A binder to this site on the DUF2188 domain-containing protein from Curtobacterium has to deal with several kinds of chemistry in a small area. A loop presents an arginine and a glutamine, and the strands beside it mix hydrophobic, polar and charged side chains. The binder considered here is an antibody Fv. All structures and outcomes described below come from computation, and none has been measured.

Target sequence: MTDQHGITWQQDSETTWTARADDAVVATVTLGRQYELLSADDAVRGSHSSFGSAQAQFEAHRQWAESVQPD

Starting Fv: VH: EVQLVQSGAEVKKPGESLKISCKGSGYTFTDYGIGWVRQMPGKGLEWMGDILPEALYITYSEKFKVQVTISADKSISTAYLQWSSLKASDTAMYYCARMVTVEGFEDLLVADYWGQGTLVTVSS VL: DIVMTQTPLSLSVTPGQPASISCRSSQSLDSSSGDTLLHWYLQKPGQSPQLLIYKVSNRFSGVPDRFSGSGSGTDFTLKISRVEAEDVGVYYCSQSNKRSDTFGQGTKVEIK

A model of the two together, with the target as the first chain:
């Protein structure tokens, strides 16, 4: 499900995914012994047992950040 | 309750192949890693590698990378450790363990529950 | 690989007395997340290893509070405040990082 601001997730390799907004990378997930989420601005970091959980963490944070910014 | 049940003891000759198993129950198998640990007779513990079953992502110890194959079949909640050609020096106890990779968003990478062990004896 | 060195390798303790086991790593165990992935396991005679302490000082479920862990950087300690008969066995420290796990050589604890 795409976020309301056009976040697009793309799997770039067997072990890497990127999230993009307006062609800018806003987050990555890297698979190793665990899934590692890192936002491009370093505001969000997390370790996860699945890609879906990492994706959910980032999307929830972004949704929150939008709700607290007036414009 | 979390359980890891390993296949039974094996007596083999050098050059034979072997595949031992570790079946997880009492938890969601794909939410955790499975690690393999060797204990040679009278010796300490050696991590051989682990697998993340959801992705089938495997991390090997450099020592064991070319000696064994780790795999999993998530449809039956089972991980495997496999040799194509056993050596007498492979005689050991082999444990599987459930790897907790995260808790919340924090790294853990710790073995919380262990199987009962599979004794492998390789003799000419 | 990170080398984990335990001292002593063997320990005889009078019941009810404290015991202390040292674990030293060849390099810092800091992780990229800021966690220190240093763990302690006990292998009782004839049994599989069991988790005692994770991330330096956190007791695993069901582990008595007479077990405590401490340390940072490269130096870590497991303490047993009052050793009991069921505490006999071999204690291992281990480190985990993104590439590998390594164990110390073990410390055998016996009752005098």

Numbering runs sequentially along each chain and follows no antibody scheme. Binder residues are marked heavy or light.

In the starting model, target R33 forms salt bridges with heavy D50 and light D101, hydrogen-bonds to the backbone of light N97 and S100, and rests against heavy T59 and L109. CDR-H2 covers target T15, L31, G32 and S50, while CDR-H3 reaches target Q34, S47, H48 and Q57. Each step makes one or more swaps in the template, meaning the best design so far, and is judged against it.

Step 1 is heavy V102G, which removes a CDR-H3 side chain lying against target Q34, S47 and H48. The variant is predicted to bind much more weakly, and the template stays. It cannot be placed reliably on the target, so its contacts are unknown. Glycine gives up surface and loosens the backbone, which the loop may not tolerate in this sequence context.

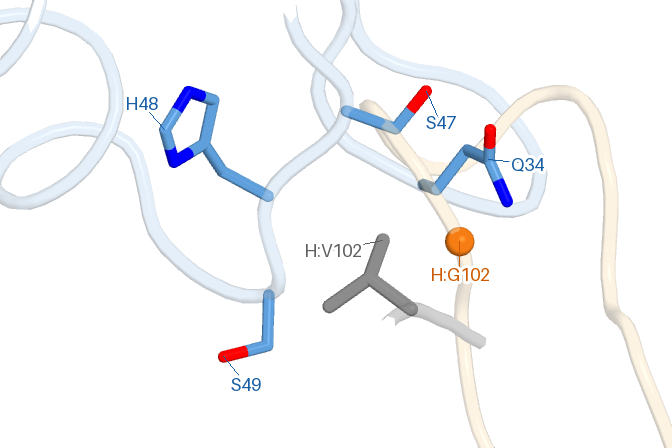
Heavy V102G is overlaid on the template's pose near target Q34, S47, H48 and S49, with the old side chain gray, the new residue orange and the target blue. Each close-up shows one of several predicted models, with close polar atoms joined by dashes; the text counts only contacts that most of the models share.

Step 2, heavy L52Y, changes a CDR-H2 leucine that lightly brushes target L31, G32, R33, Y35 and S49. Predicted binding is greatly reduced, and the leucine is retained. No dependable complex emerges. With so many neighbors close by, there is probably too little room for a long, rigid aromatic ring.

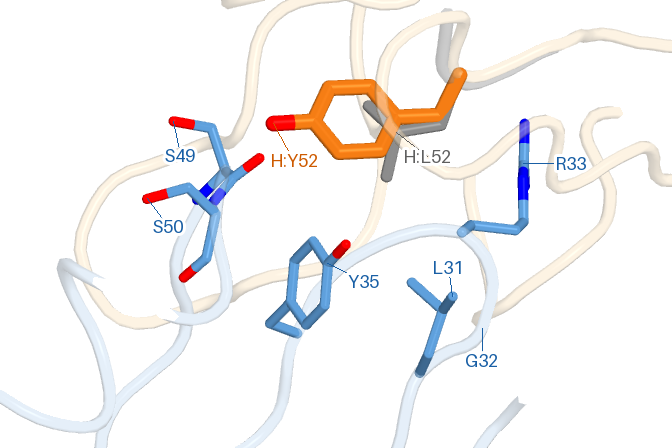
Heavy L52Y is laid onto the template's pose among target L31, G32, R33, Y35, S49 and S50.

In step 3, heavy E54Y replaces a CDR-H2 glutamate that leans on target S50. The swap is computed to be strongly unfavorable and is dropped. The variant's position on the target is uncertain, and either the bulk of the ring or the loss of the carboxylate could be responsible.

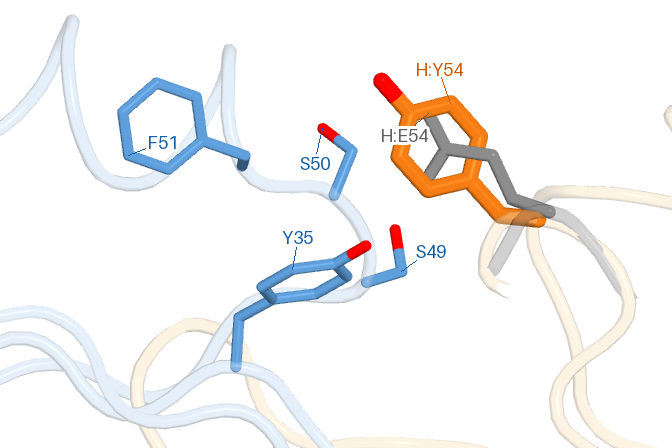
Heavy E54Y appears on the template's pose beside target Y35, S49, S50 and F51.

Step 4 combines heavy D50E+V102Y+D107Y with light K98Y. Heavy D50 pairs with target R33, and heavy V102 contacts target Q34, S47 and H48. Heavy D107 hydrogen-bonds to target S47 near the like charge of target E36, while light K98 grazes target R33 and E36. The set is predicted to weaken binding severely and is discarded. It gives no trustworthy complex, and no swap can be singled out. Lengthening a salt-bridge partner while adding several large rings may disturb the fit.

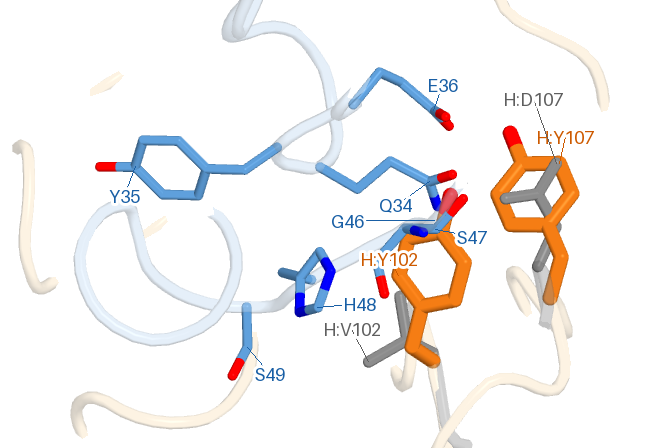
Heavy V102Y+D107Y is overlaid on the template's pose with target Q34 to E36 and G46 to S49.

Step 5 makes heavy L109S in CDR-H3, where the leucine lies against target R33. The modelled interface deteriorates sharply, so the template stands. The variant has no well-defined placement. Arginine has a hydrocarbon stem as well as a charged tip, and a small polar serine probably covers it poorly.

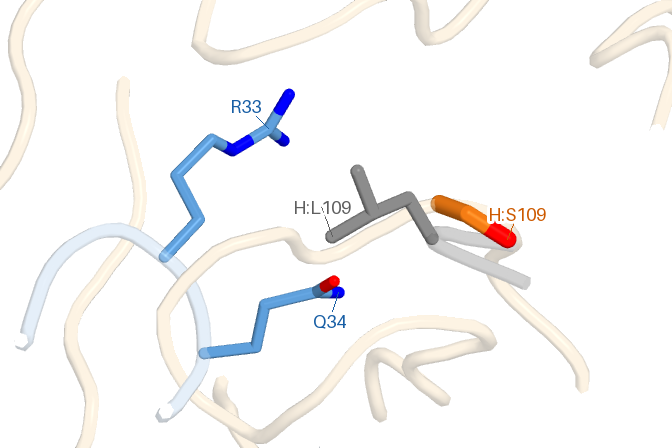
Heavy L109S is shown on the template's pose next to target R33 and Q34.

Step 6, heavy A55R, alters the CDR-H2 alanine that touches target L31. This variant is predicted to bind far more weakly and is set aside. Its contacts cannot be read reliably, but a long, charged side chain seems ill suited to a spot where a methyl group meets a leucine.

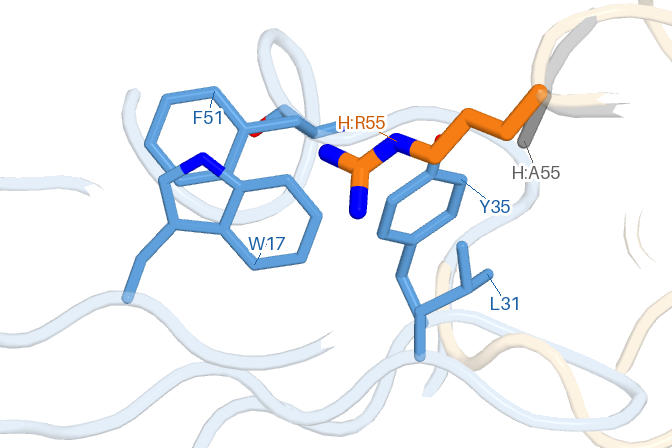
Heavy A55R is laid onto the template's pose near target W17, L31, Y35 and F51.

Step 7 is heavy F105Q, at a CDR-H3 phenylalanine resting on target H48 and Q57. Predicted binding is improved, and the variant becomes the template. The glutamine only skims target R45, G46 and Q57, but contacts shift along the loop. Heavy V102 eases away from target Q34, S47 and H48, while heavy T101 settles against target Q34 and H48, and heavy E103 against target H48. The gain probably comes from this rearrangement more than from the glutamine's own contacts.

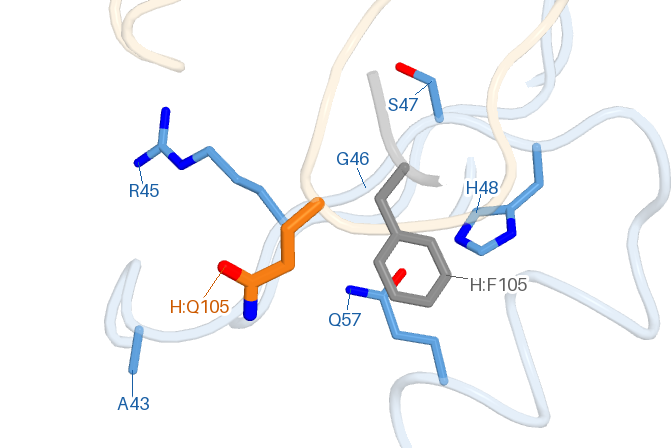
Heavy F105Q is shown with target A43, R45 to H48, and Q57.

Step 8 applies heavy V102G to the new template, in which the valine makes only glancing contact with target S47 and H48. The swap is computed to be highly unfavorable and is not kept. No reliable complex results. Since the valine has little contact to lose here, an effect on loop shape or flexibility is the likelier cause.

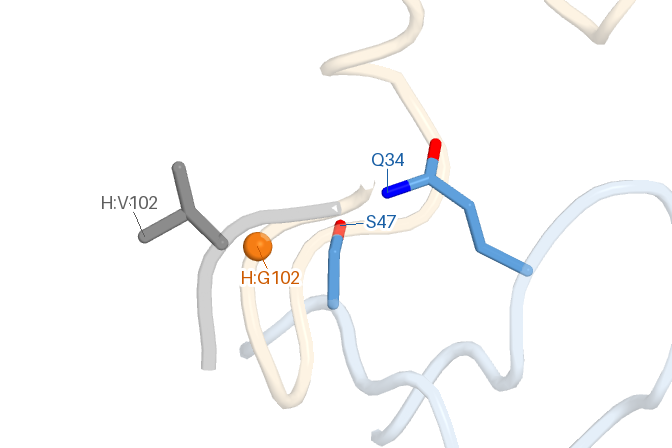
Heavy V102G is overlaid on the template's pose beside target Q34 and S47.

In step 9, light S33I replaces a CDR-L1 serine that sits against target R45. Predicted binding is reduced, and the serine stays. Isoleucine still touches target R45, but CDR-H3 shifts: heavy V102 returns to target S47 and H48, heavy T101 and E103 leave target H48, and heavy E103 loses its hydrogen bond to target S49. The cost may therefore be indirect, since the local contact does not explain it.

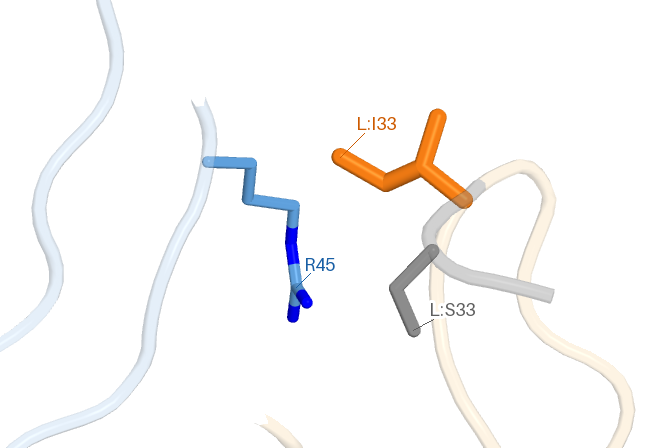
Light S33I is shown next to target R45.

Step 10 brings together heavy L56P+E103D+L108F+L109I. Heavy L56 has no lasting target contact, and heavy E103 hydrogen-bonds to target H48, S49 and S53. The backbone of heavy L108 bonds to target Q34, and heavy L109 lies against target R33 and Q34. The modelled interface deteriorates greatly, and the template is retained. Heavy D103 and F108 hold no steady contact, although heavy I109 keeps the leucine's partners. Heavy L52 closes on target R33, Q34 and S49, while heavy A55 leaves target L31. The shorter aspartate may fail to reach, or the proline may bend CDR-H2, but the effects cannot be separated.

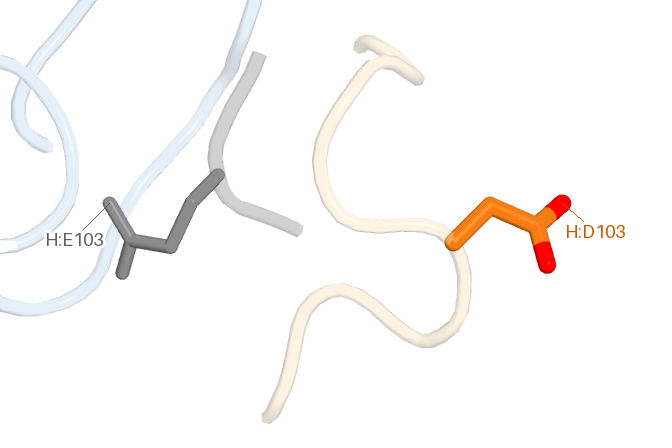
Heavy E103D is shown with the earlier binder laid onto the variant's pose and no target residue near enough to draw.

Step 11 is heavy I58P+V102G+Q105F+A111L. Heavy I58 in CDR-H2 and heavy A111 in CDR-H3 have no persistent target contact. Heavy V102 brushes target S47 and H48, and heavy Q105 brushes target R45, G46 and Q57. The variant is predicted to bind more tightly and becomes the template, with the starting phenylalanine back at heavy 105.

The backbone of heavy G102 now hydrogen-bonds to target Q34. Heavy E103 trades its contact with target H48 and its bond to target S49 for a backbone-to-backbone bond with target S47, and heavy T101 also leaves target H48. Heavy L52 gains contact with target Q34, and heavy A55 with target Y35. Heavy F105 only skims target V44 to G46 and Q57, while heavy P58 and L111 make no steady contact. Yet heavy I58P+A111L is all that separates this variant from that of step 1. One or both of those swaps probably shape the loops so that the glycine can bring its backbone up to the target.

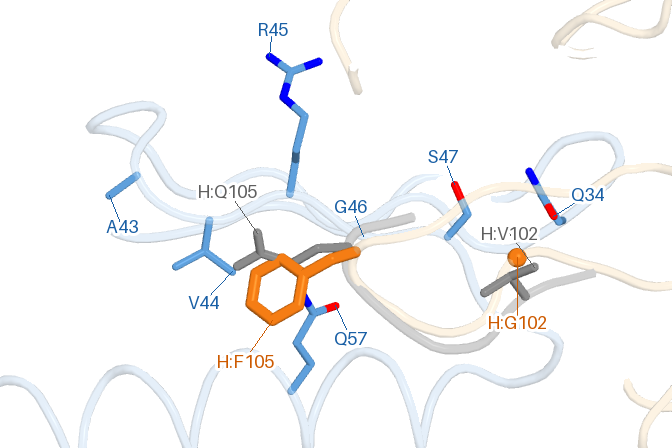
Heavy Q105F+V102G is shown with target Q34, A43 to S47, and Q57.

Step 12, heavy P53L, changes a CDR-H2 proline with no consistent target contact. The swap is predicted to strengthen binding and is carried forward. The leucine has no steady contact either, but neighboring heavy E54 now lies against target Y35 and hydrogen-bonds to it. Removing the proline's backbone constraint plausibly lets the loop put that glutamate within reach.

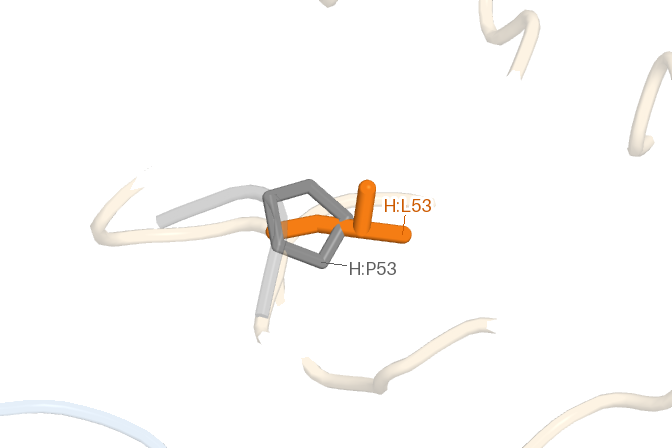
Heavy P53L is shown with no target residue close enough to draw.

Step 13 makes heavy G104S, at a CDR-H3 glycine whose backbone hydrogen-bonds to that of target S47. Predicted binding is sharply reduced, so the glycine remains. The variant cannot be positioned with confidence. Where main chains approach this closely, even a small side chain may clash or disfavor the required backbone angles.

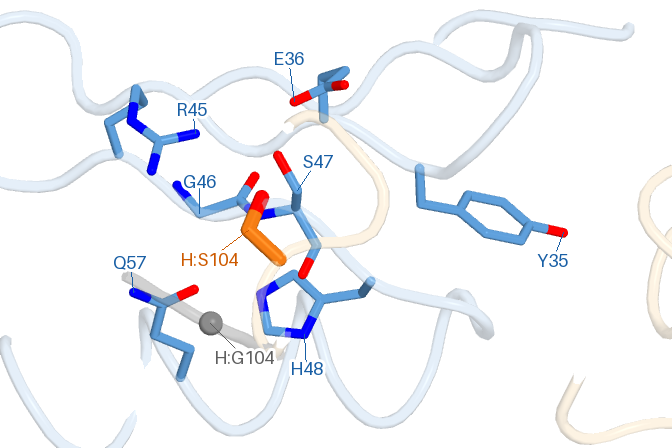
Heavy G104S is overlaid on the template's pose among target Y35, E36, R45 to H48, and Q57.

Step 14 is light S100G in CDR-L3, where the serine's backbone hydrogen-bonds to target R33. Predicted binding is essentially unchanged, and the template keeps its serine. Glycine makes the same bond, which suggests that the side chain contributes little.

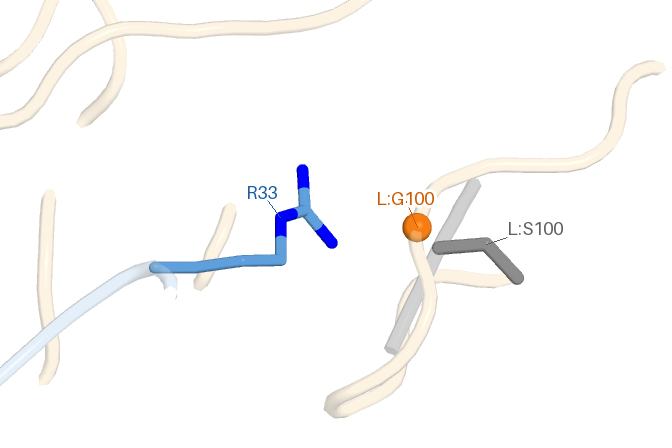
Light S100G is shown beside target R33.

In step 15, heavy T101D replaces a CDR-H3 threonine that rests on target Q34 and S49 and hydrogen-bonds to the latter's backbone. The swap is computed to be very unfavorable and is left out. Aspartate touches the same residues but lacks the hydrogen bond, and heavy L52 loses contact with target R33. A carboxylate cannot donate a hydrogen bond as a hydroxyl can, and it is costly to bury, which may account for the loss.

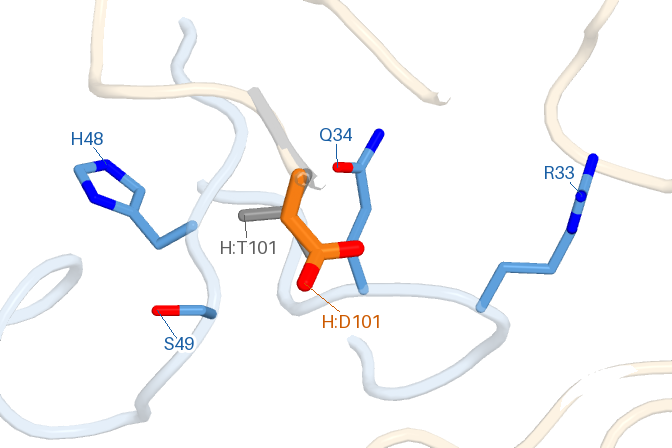
Heavy T101D is shown with target R33, Q34, H48 and S49.

Step 16, heavy G102P, changes the glycine whose backbone bonds to target Q34. The variant is predicted to bind much more weakly, and the template stands. Proline loses that bond and only grazes target S47, H48 and S49. Heavy E103 gives up its backbone pairing with target S47 for bonds to target S49 and S53, while heavy D31 and T101 lose their bonds to target S49. With restricted angles and no amide hydrogen, proline probably forces the loop onto a different path.

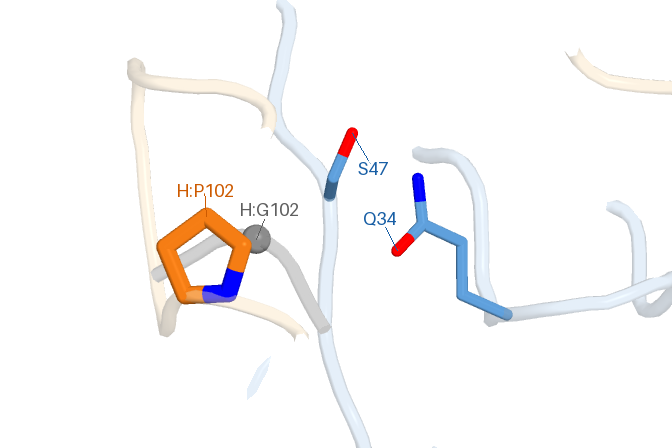
Heavy G102P is shown near target Q34 and S47.

Step 17 combines heavy E54T+A55I+L109Y with light K98E. Heavy E54 bonds to target Y35 and touches target S50, heavy A55 meets target L31 and Y35, and heavy L109 lies against target R33 and Q34. Light K98 sits near the like charge of target R45. The combination is predicted to weaken binding greatly and is not adopted. No dependable complex is available to assign the cause. The charge reversal could in principle suit target R45, but any benefit may be outweighed by crowding at heavy 55 and 109 or by the shorter reach of heavy T54.

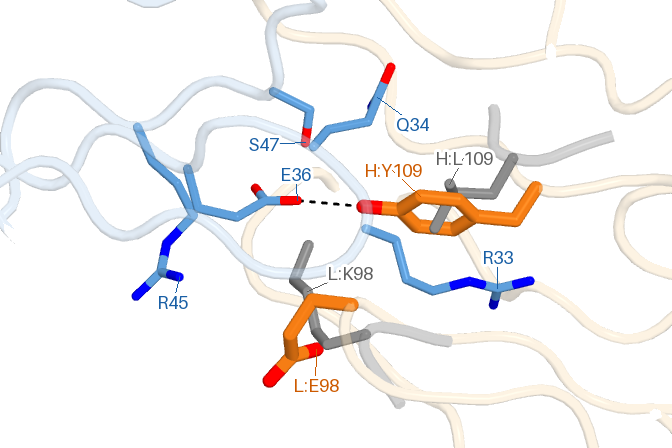
Heavy L109Y and light K98E are laid onto the template's pose near target R33, Q34, E36, R45 and S47.

The best design in the series is the template from step 12. It differs from the start by heavy P53L+I58P+V102G+A111L and is predicted to bind much more tightly, with a confidently modelled interface.

Final Fv: VH: EVQLVQSGAEVKKPGESLKISCKGSGYTFTDYGIGWVRQMPGKGLEWMGDILLEALYPTYSEKFKVQVTISADKSISTAYLQWSSLKASDTAMYYCARMVTGEGFEDLLVLDYWGQGTLVTVSS VL: DIVMTQTPLSLSVTPGQPASISCRSSQSLDSSSGDTLLHWYLQKPGQSPQLLIYKVSNRFSGVPDRFSGSGSGTDFTLKISRVEAEDVGVYYCSQSNKRSDTFGQGTKVEIK

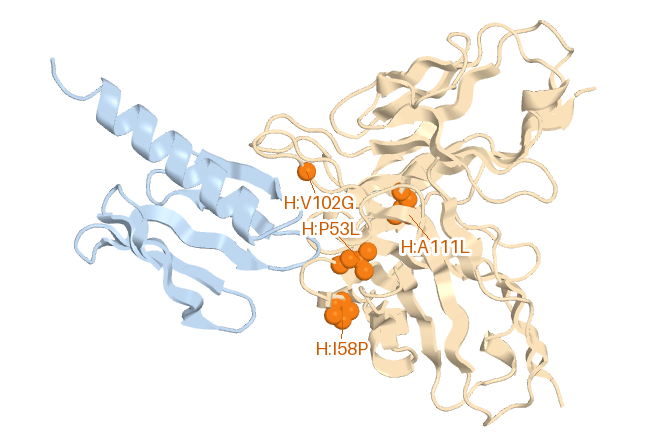
The whole final complex is shown with the target pale blue, the binder pale orange and the side chains that differ from the start as orange spheres.

The predictions favor a binder that encloses target R33, with acidic partners at heavy D50 and light D101, backbone hydrogen bonds from light N97 and S100, and cover from heavy W47, L52, T59 and L109. Leucine suits heavy 52 and 109, whereas light 100 accepts either serine or glycine. At target L31 and Y35, the models prefer a small alanine at heavy 55 and a glutamate that can hydrogen-bond at heavy 54, supported by leucine in place of proline at heavy 53.

Along target Q34 and S47 to S49, the favored CDR-H3 works largely through its backbone, with threonine's hydroxyl at heavy 101, glycine at heavy 102, and heavy E103 and G104 paired with the main chain of target S47. Glycine at heavy 102 is favored only in the company of heavy I58P+A111L, so residues away from the contact surface matter too. The predictions argue against large side chains at heavy 52 and 55, tyrosine at heavy 54, aspartate at heavy 101, proline at heavy 102, even a serine at heavy 104, a small polar residue at heavy 109 and, less strongly, isoleucine at light 33.